# Shaping a minibinder against Rpo5

Our target was DNA-directed RNA polymerase subunit Rpo5, from Methanomicrobia.

Target sequence: MSKFSLLDHELIPHHEIMDEDDLKTVLTHYNVEREQLPKLKVTDPIALEIGAEPGDVVKVIRKSQTAGEALYYRYVIG

Starting binder: GYSEREKRLLREYGVSEIMAVAQMARNPVMRSLYRREKRALRRLLRFLARNASREMLRRIFERAVREVPLSSELRRFVRSVLFQ

Structure prediction before any mutation:
């Protein structure tokens, strides 16, 4: 049985839950609190697929045409 | 082709991504990502426009406008891509 995964779709960038130590480094670097990041509802299909929970931060990685990676972060809310 | 389940999940993600892009424009730390992520959003919205009924597209747009404040510029952008 094949199951569709959003993470495999060409239009969906890679999503992964951040380790807390890595998150603290990122937040300190940008001088922001996690609650200031763009939000991701826990009911979002992507959050459900990766097992994210409220309070988690999800790292989003989009590959660019210029060979670099574009990163942004979303704060998971209930 | 795409299954109905795939289409439904992509529609839900579409609303979520509109919200994220709107929030990037308002967040000084993330504002530099706005143009790039809006461009990526266009690709997703064009997919939805080709793969969902006009009624469903209207529901997506209305939900996005209800759930997060969109700037006039972003609102027009989303509307134009969905209903071109």
């Amino acid at each position: 049985m094949s199951k569709f995964s959003l993470l495999d779709h060409e239009l969906i960038p890679h999503h992964e839950i951040m380790d807390e130590d890595d998150l603290k480094t990122v937040l300190t670097h940008y001088n922001v609190e996690r609650e200031q990041l763009p939000k991701l509802k826990v009911t979002d299909p992507i959050a459900l697929e990766i097992g994210a929970e409220p309070g988690d931060v999800v790292k989003v990685i989009r590959k660019s045409q210029t060979a670099g990676e574009a990163l942004y972060y979303r704060y998971v809310i209930g | 082709g795409y299954s109905e389940r795939e289409k439904r999940l992509l529609r839900e993600y579409g609303v979520s991504e509109i919200m994220a892009v709107a929030q990037m424009a308002r967040n000084p730390v993330m504002r530099s990502l706005y143009r790039r992520e809006k461009r990526a959003l266009r690709r997703l919205l064009r997919f939805l426009a080709r793969n969902a009924s006009r009624e469903m597209l209207r529901r997506i747009f209305e939900r996005a406008v209800r759930e997060v404040p969109l700037s006039s510029e972003l609102r027009r952008f989303v509307r134009s891509v969905l209903f071109q």

Every structure and binding outcome here was a prediction, with no laboratory measurement behind it.

## Candidate 1

Changing the binder's glutamate 6 to tyrosine and arginine 36 to serine probably impaired binding. On helix 1, Tyr6 reached beyond the target's Phe4 to Leu6 and His9, but on helix 2, Ser36 lost arginine's contact with target Ala70. Either change could have been responsible, and the starting design remained the current lead.

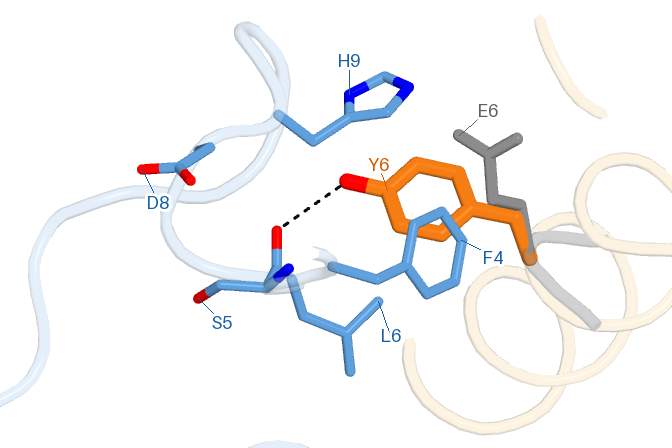
Glutamate 6 to tyrosine near target Phe4, Leu6 and His9, with the old side chain gray, the new one orange and target residues blue. The close-ups each come from a single predicted structure, whose polar contacts are dashed; the text follows the consensus of the predictions, so the two can differ.

## Candidate 2

For leucine 33 to asparagine and leucine 44 to phenylalanine, both on helix 2, the direction of predicted binding was upward. Asn33 traded packing against target Tyr72 for a hydrogen bond to the backbone of target Leu71. Phe44 kept leucine's contact with target Leu11 and added Ile12, plausibly covering that hydrophobic patch better. Neither change was tested alone, and both entered the current lead.

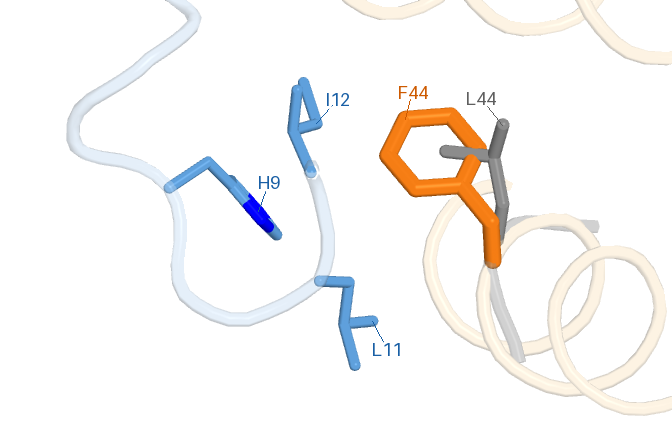
Leucine 44 to phenylalanine, beside target His9, Leu11 and Ile12.

## Candidate 3

When we changed glutamate 12 and tyrosine 13 to tryptophan, and glutamate 37 to leucine, predicted binding declined sharply. Glu12 had rested on target Pro45, Tyr13 had met target Ile12 and Ile46, and Glu37 had formed a salt bridge with target Arg62. No reliable complex emerged, so crowding and the lost charge were only suspects.

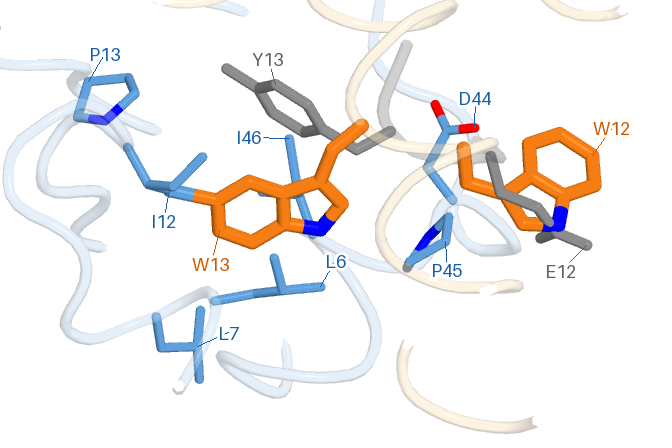
Glutamate 12 and tyrosine 13 to tryptophan, near target Ile12, Pro45 and Ile46.

## Candidate 4

Introducing glutamate 12 to isoleucine, valine 29 to tyrosine and phenylalanine 47 to leucine greatly lowered predicted affinity. The new isoleucine still met target Pro45. However, Tyr29, in the binder's loop, kept target Val32 but lost Tyr30, while Leu47 kept target Leu11 but lost His9. Thinner packing at both sites may have contributed.

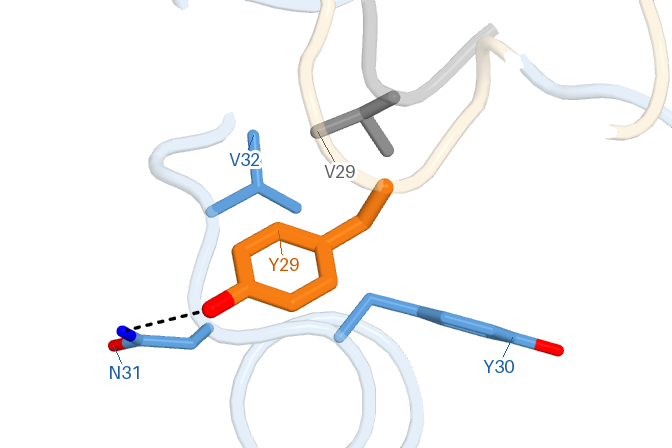
Valine 29 to tyrosine, beside target Tyr30 and Val32.

## Candidate 5

The variant with tyrosine 13 to methionine and alanine 40 to arginine was expected to bind far less tightly than the current lead. It could not be placed on the target with confidence. Perhaps target Ile12 and Ile46 needed the ring, or perhaps Arg40 repelled target Arg62, against which the small alanine had fitted.

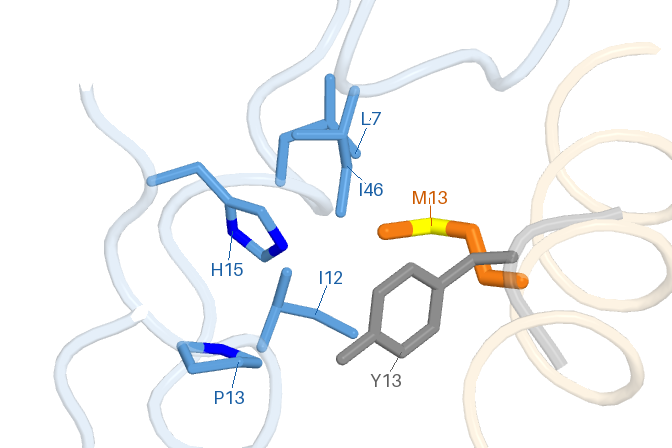
Tyrosine 13 to methionine, near target Ile12, His15 and Ile46.

## Candidate 6

The effect of proline 28 to glycine, arginine 35 to glutamate and arginine 36 to glutamine on predicted affinity was beneficial. Positions 28 and 35 had no lasting target contact before or after, and Gln36 only brushed target Arg62 and Ala70, where arginine had packed against Ala70.

Nearby, the binder's Val29 gained target Gln36 and its Met30 gained target Tyr30, although its Asn27 lost a hydrogen bond to the target backbone. Glycine may have let the loop settle differently, but no change was isolated. All three joined the current lead.

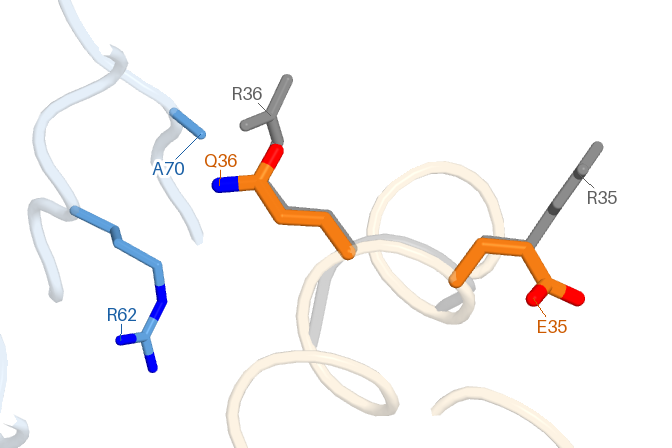
Arginine 35 to glutamate and arginine 36 to glutamine, with target Arg62 and Ala70.

## Candidate 7

Changing glutamine 36 to leucine and glutamate 37 to aspartate probably impaired binding severely. Leu36 settled against target Ser64 and Ala70. The shorter Asp37 kept the salt bridge to target Arg62 but stopped packing against it and Tyr72, while the binder's Glu17 lost its bridge to target Arg74. Reach may have mattered as well as charge.

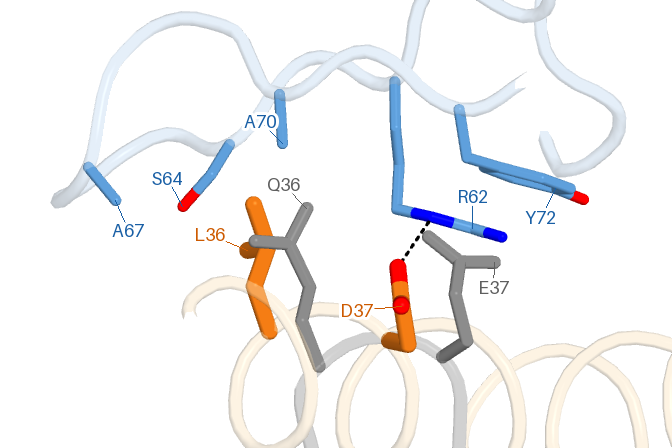
Glutamine 36 to leucine and glutamate 37 to aspartate, near target Arg62, Ala70 and Tyr72.

## Candidate 8

For leucine 10 to tyrosine and arginine 11 to methionine, predicted binding moved in neither direction. Tyr10 retained target Phe4, Leu6 and His9 and added Ile12, while position 11 stayed unengaged. Losses elsewhere, including the binder's Phe47 on target Leu11, may have offset the gain. The current lead stood.

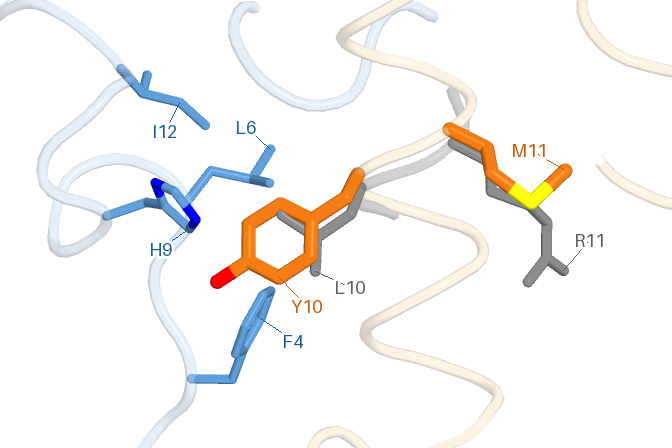
Leucine 10 to tyrosine and arginine 11 to methionine, with target Phe4, Leu6, His9 and Ile12.

## Candidate 9

When glycine 14 to alanine and methionine 19 to glutamate were tried on helix 1, predicted binding declined. Position 14 made no consistent contact either way. Met19 had lain against target Lys39, whereas Glu19 merely grazed target Lys41. A nearby opposite charge did not guarantee a salt bridge.

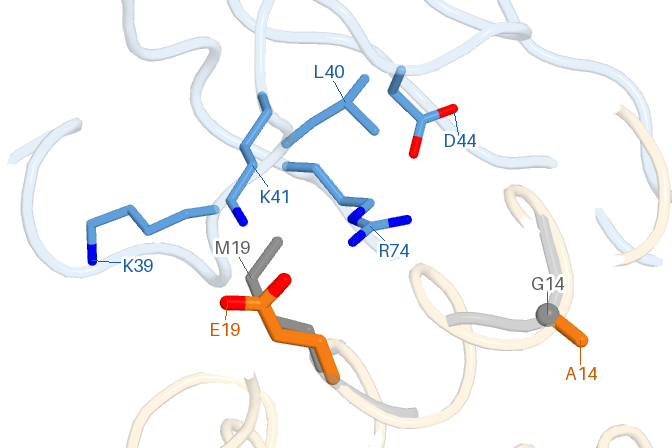
Glycine 14 to alanine and methionine 19 to glutamate, with target Lys39, Lys41 and Asp44.

## Candidate 10

Introducing serine 16 to glutamine, glutamine 36 to phenylalanine and glutamate 37 to tyrosine lowered predicted affinity steeply, leaving no trustworthy bound structure. The binder's Gln36 had hardly engaged, but its Ser16 had hydrogen-bonded to target Asp44 and Arg74, and its Glu37 had paired with target Arg62. Larger side chains plausibly disrupted these polar anchors.

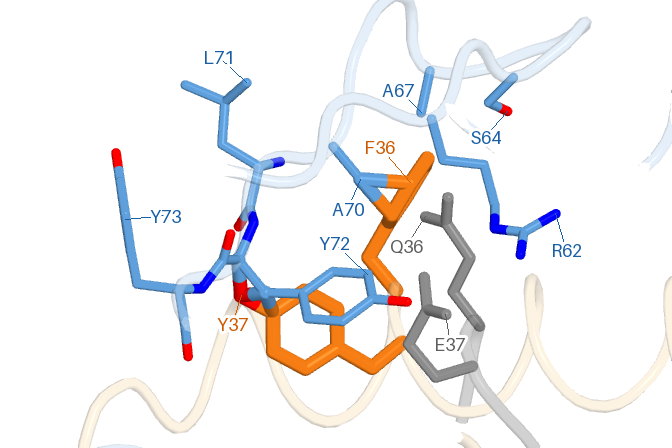
Glutamine 36 to phenylalanine and glutamate 37 to tyrosine, near target Arg62, Ala70 and Tyr72.

## Candidate 11

The variant with tyrosine 2 to glutamine and serine 16 to threonine was expected to bind less tightly than the current lead. Near the binder's amino terminus, Gln2 only skimmed target Phe4, where tyrosine had packed. Thr16 still bonded to target Asp44, but held target Arg74 through its own backbone alone, losing the side-chain bond. Either loss could have mattered.

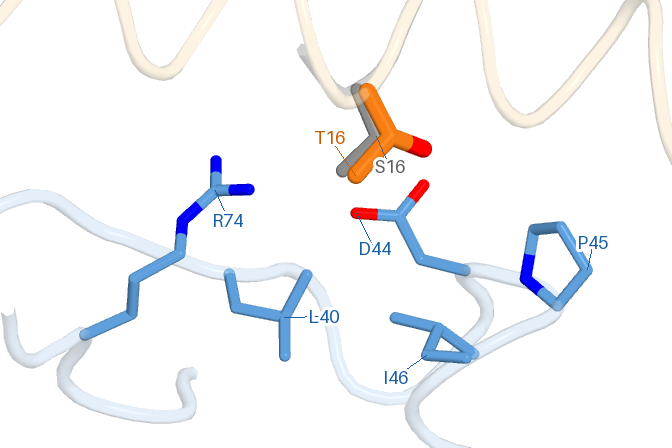
Serine 16 to threonine, beside target Asp44 and Arg74.

## Candidate 12

From leucine 10 to tyrosine and arginine 26 to glutamine, no real effect on affinity was expected. Tyr10 again added target Ile12, and the binder's Tyr2 and Phe47 again lost contacts. Loop position 26 had no regular partner on the target, which may explain its tolerance. Neither change was kept.

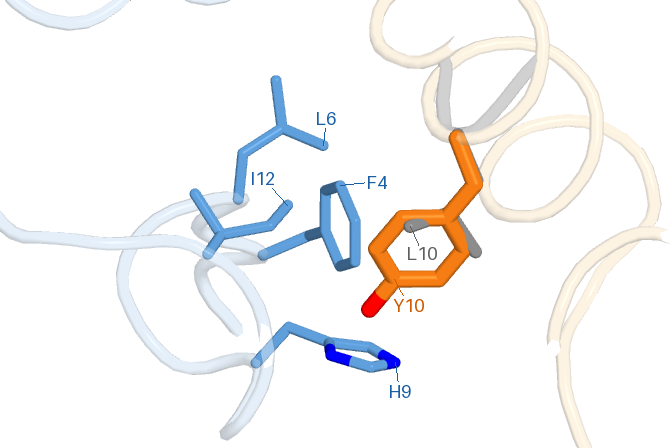
Leucine 10 to tyrosine, among target Phe4, Leu6, His9 and Ile12.

## Candidate 13

Changing glycine 14 to alanine, arginine 26 to asparagine and asparagine 27 to arginine probably weakened binding. None of these positions had steadily touched the target in the current lead, but Arg27 now sat close to target Lys39, suggesting repulsion. Ala14, shared with candidate 9, was also a possible cause.

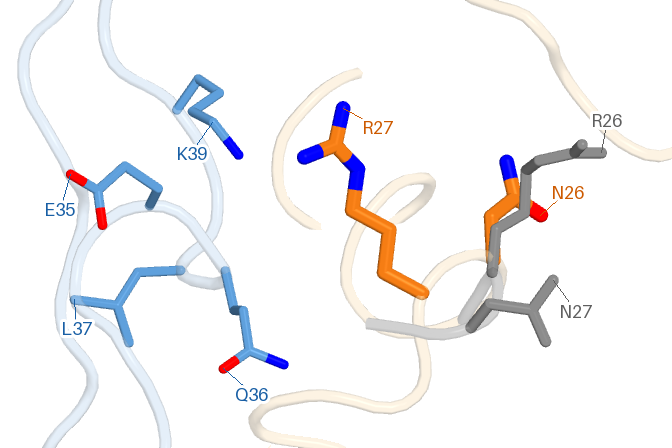
Arginine 26 to asparagine and asparagine 27 to arginine, near target Gln36 and Lys39.

## Candidate 14

For tyrosine 13 to tryptophan, serine 16 to glutamine and asparagine 33 to histidine, predicted binding went steeply downward. The complex was too uncertain to read. The original residues had supplied packing against target Ile12 and Ile46 and hydrogen bonds to target Asp44, Arg74 and Leu71, so added bulk may have disturbed several sites.

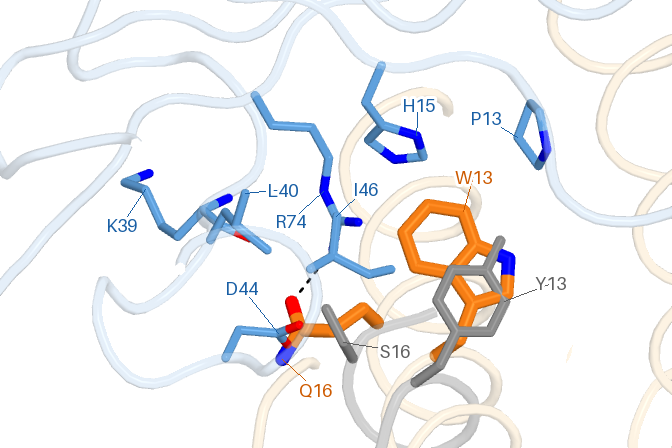
Tyrosine 13 to tryptophan and serine 16 to glutamine, near target Asp44, Ile46 and Arg74.

## Candidate 15

When we changed leucine 10 to tyrosine and alanine 25 to glycine, predicted binding held steady. Position 25, on helix 1, remained outside the interface, and Tyr10 once more reached target Ile12 as the binder's Tyr2 left target Phe4. It looked like an even trade, and the current lead stayed.

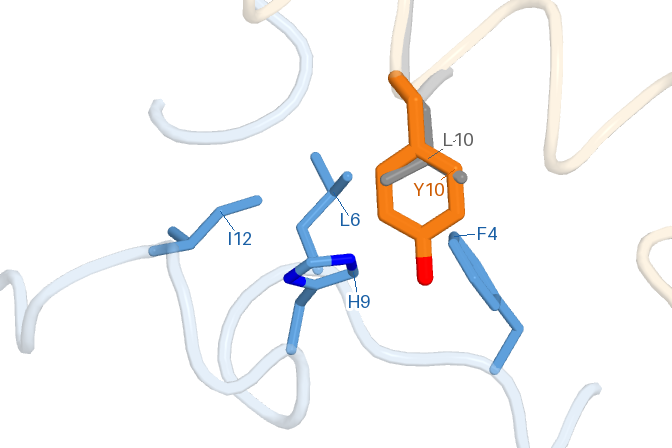
Leucine 10 to tyrosine, with target Phe4, Leu6, His9 and Ile12.

## Candidate 16

Introducing tyrosine 13 to arginine and phenylalanine 44 to aspartate drastically lowered predicted affinity, and no dependable arrangement was found. Between them, the two rings had covered target Leu11, Ile12 and Ile46. Burying charges against such hydrophobic side chains would likely have been costly.

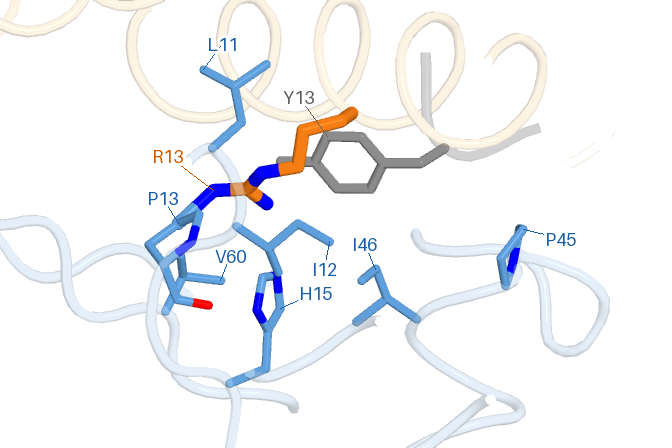
Tyrosine 13 to arginine, near target Leu11, Ile12 and Ile46.

## Candidate 17

The variant with glutamate 6 to aspartate and tyrosine 13 to phenylalanine was expected to bind much less tightly than the current lead. Asp6 scarcely reached target Phe4, where glutamate had packed, and the binder's Leu9 and Leu10 lost target Phe4 and His9, respectively. Phe13 kept target Ile12 and Ile46, so the contacts did not reveal whether the missing hydroxyl mattered.

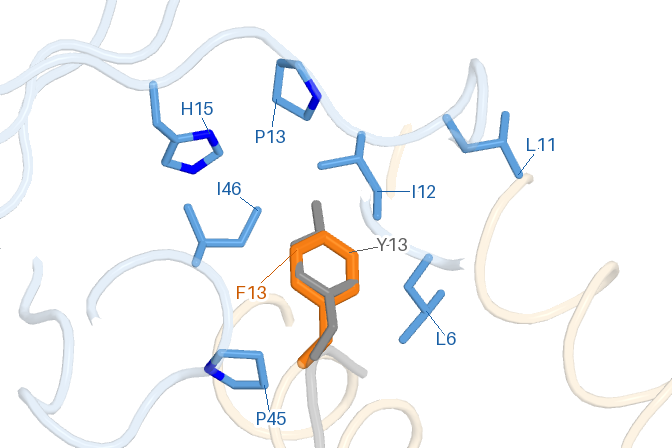
Tyrosine 13 to phenylalanine, near target Ile12, His15 and Ile46.

## What this target wanted

The best design was candidate 6, which also carried the changes from candidate 2. Its interface was confidently modelled, and it was predicted to bind far better than the start.

Final sequence: GYSEREKRLLREYGVSEIMAVAQMARNGVMRSNYEQEKRALRRFLRFLARNASREMLRRIFERAVREVPLSSELRRFVRSVLFQ

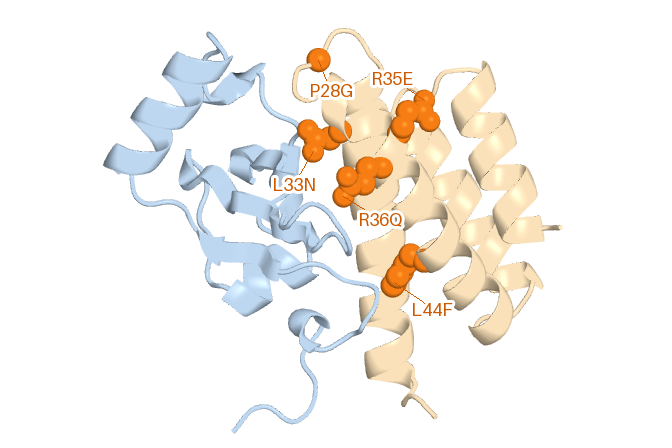
The whole final complex, with the target pale blue, the binder pale orange and side chains that differ from the start as orange spheres.

The predictions favored hydrophobic cover for the target's Phe4, Leu11, Ile12 and Ile46, supplied by the binder's Tyr2, Tyr13, Phe44 and Phe47, with leucine or tyrosine at position 10. They also favored binder Met19 against target Lys39, and Val29 and Met30 in the binder's loop.

Polar anchors seemed to need a particular length: small Ser16 for target Asp44 and Arg74, Asn33 for the backbone of target Leu71, and Glu37 for target Arg62.

The predictions argued against replacing the binder's Glu6, Tyr13, Ser16 or Glu37, putting charges on the hydrophobic patch, or adding arginine beside target Lys39 or Arg62. Because changes always came in groups, each of these preferences remained an inference.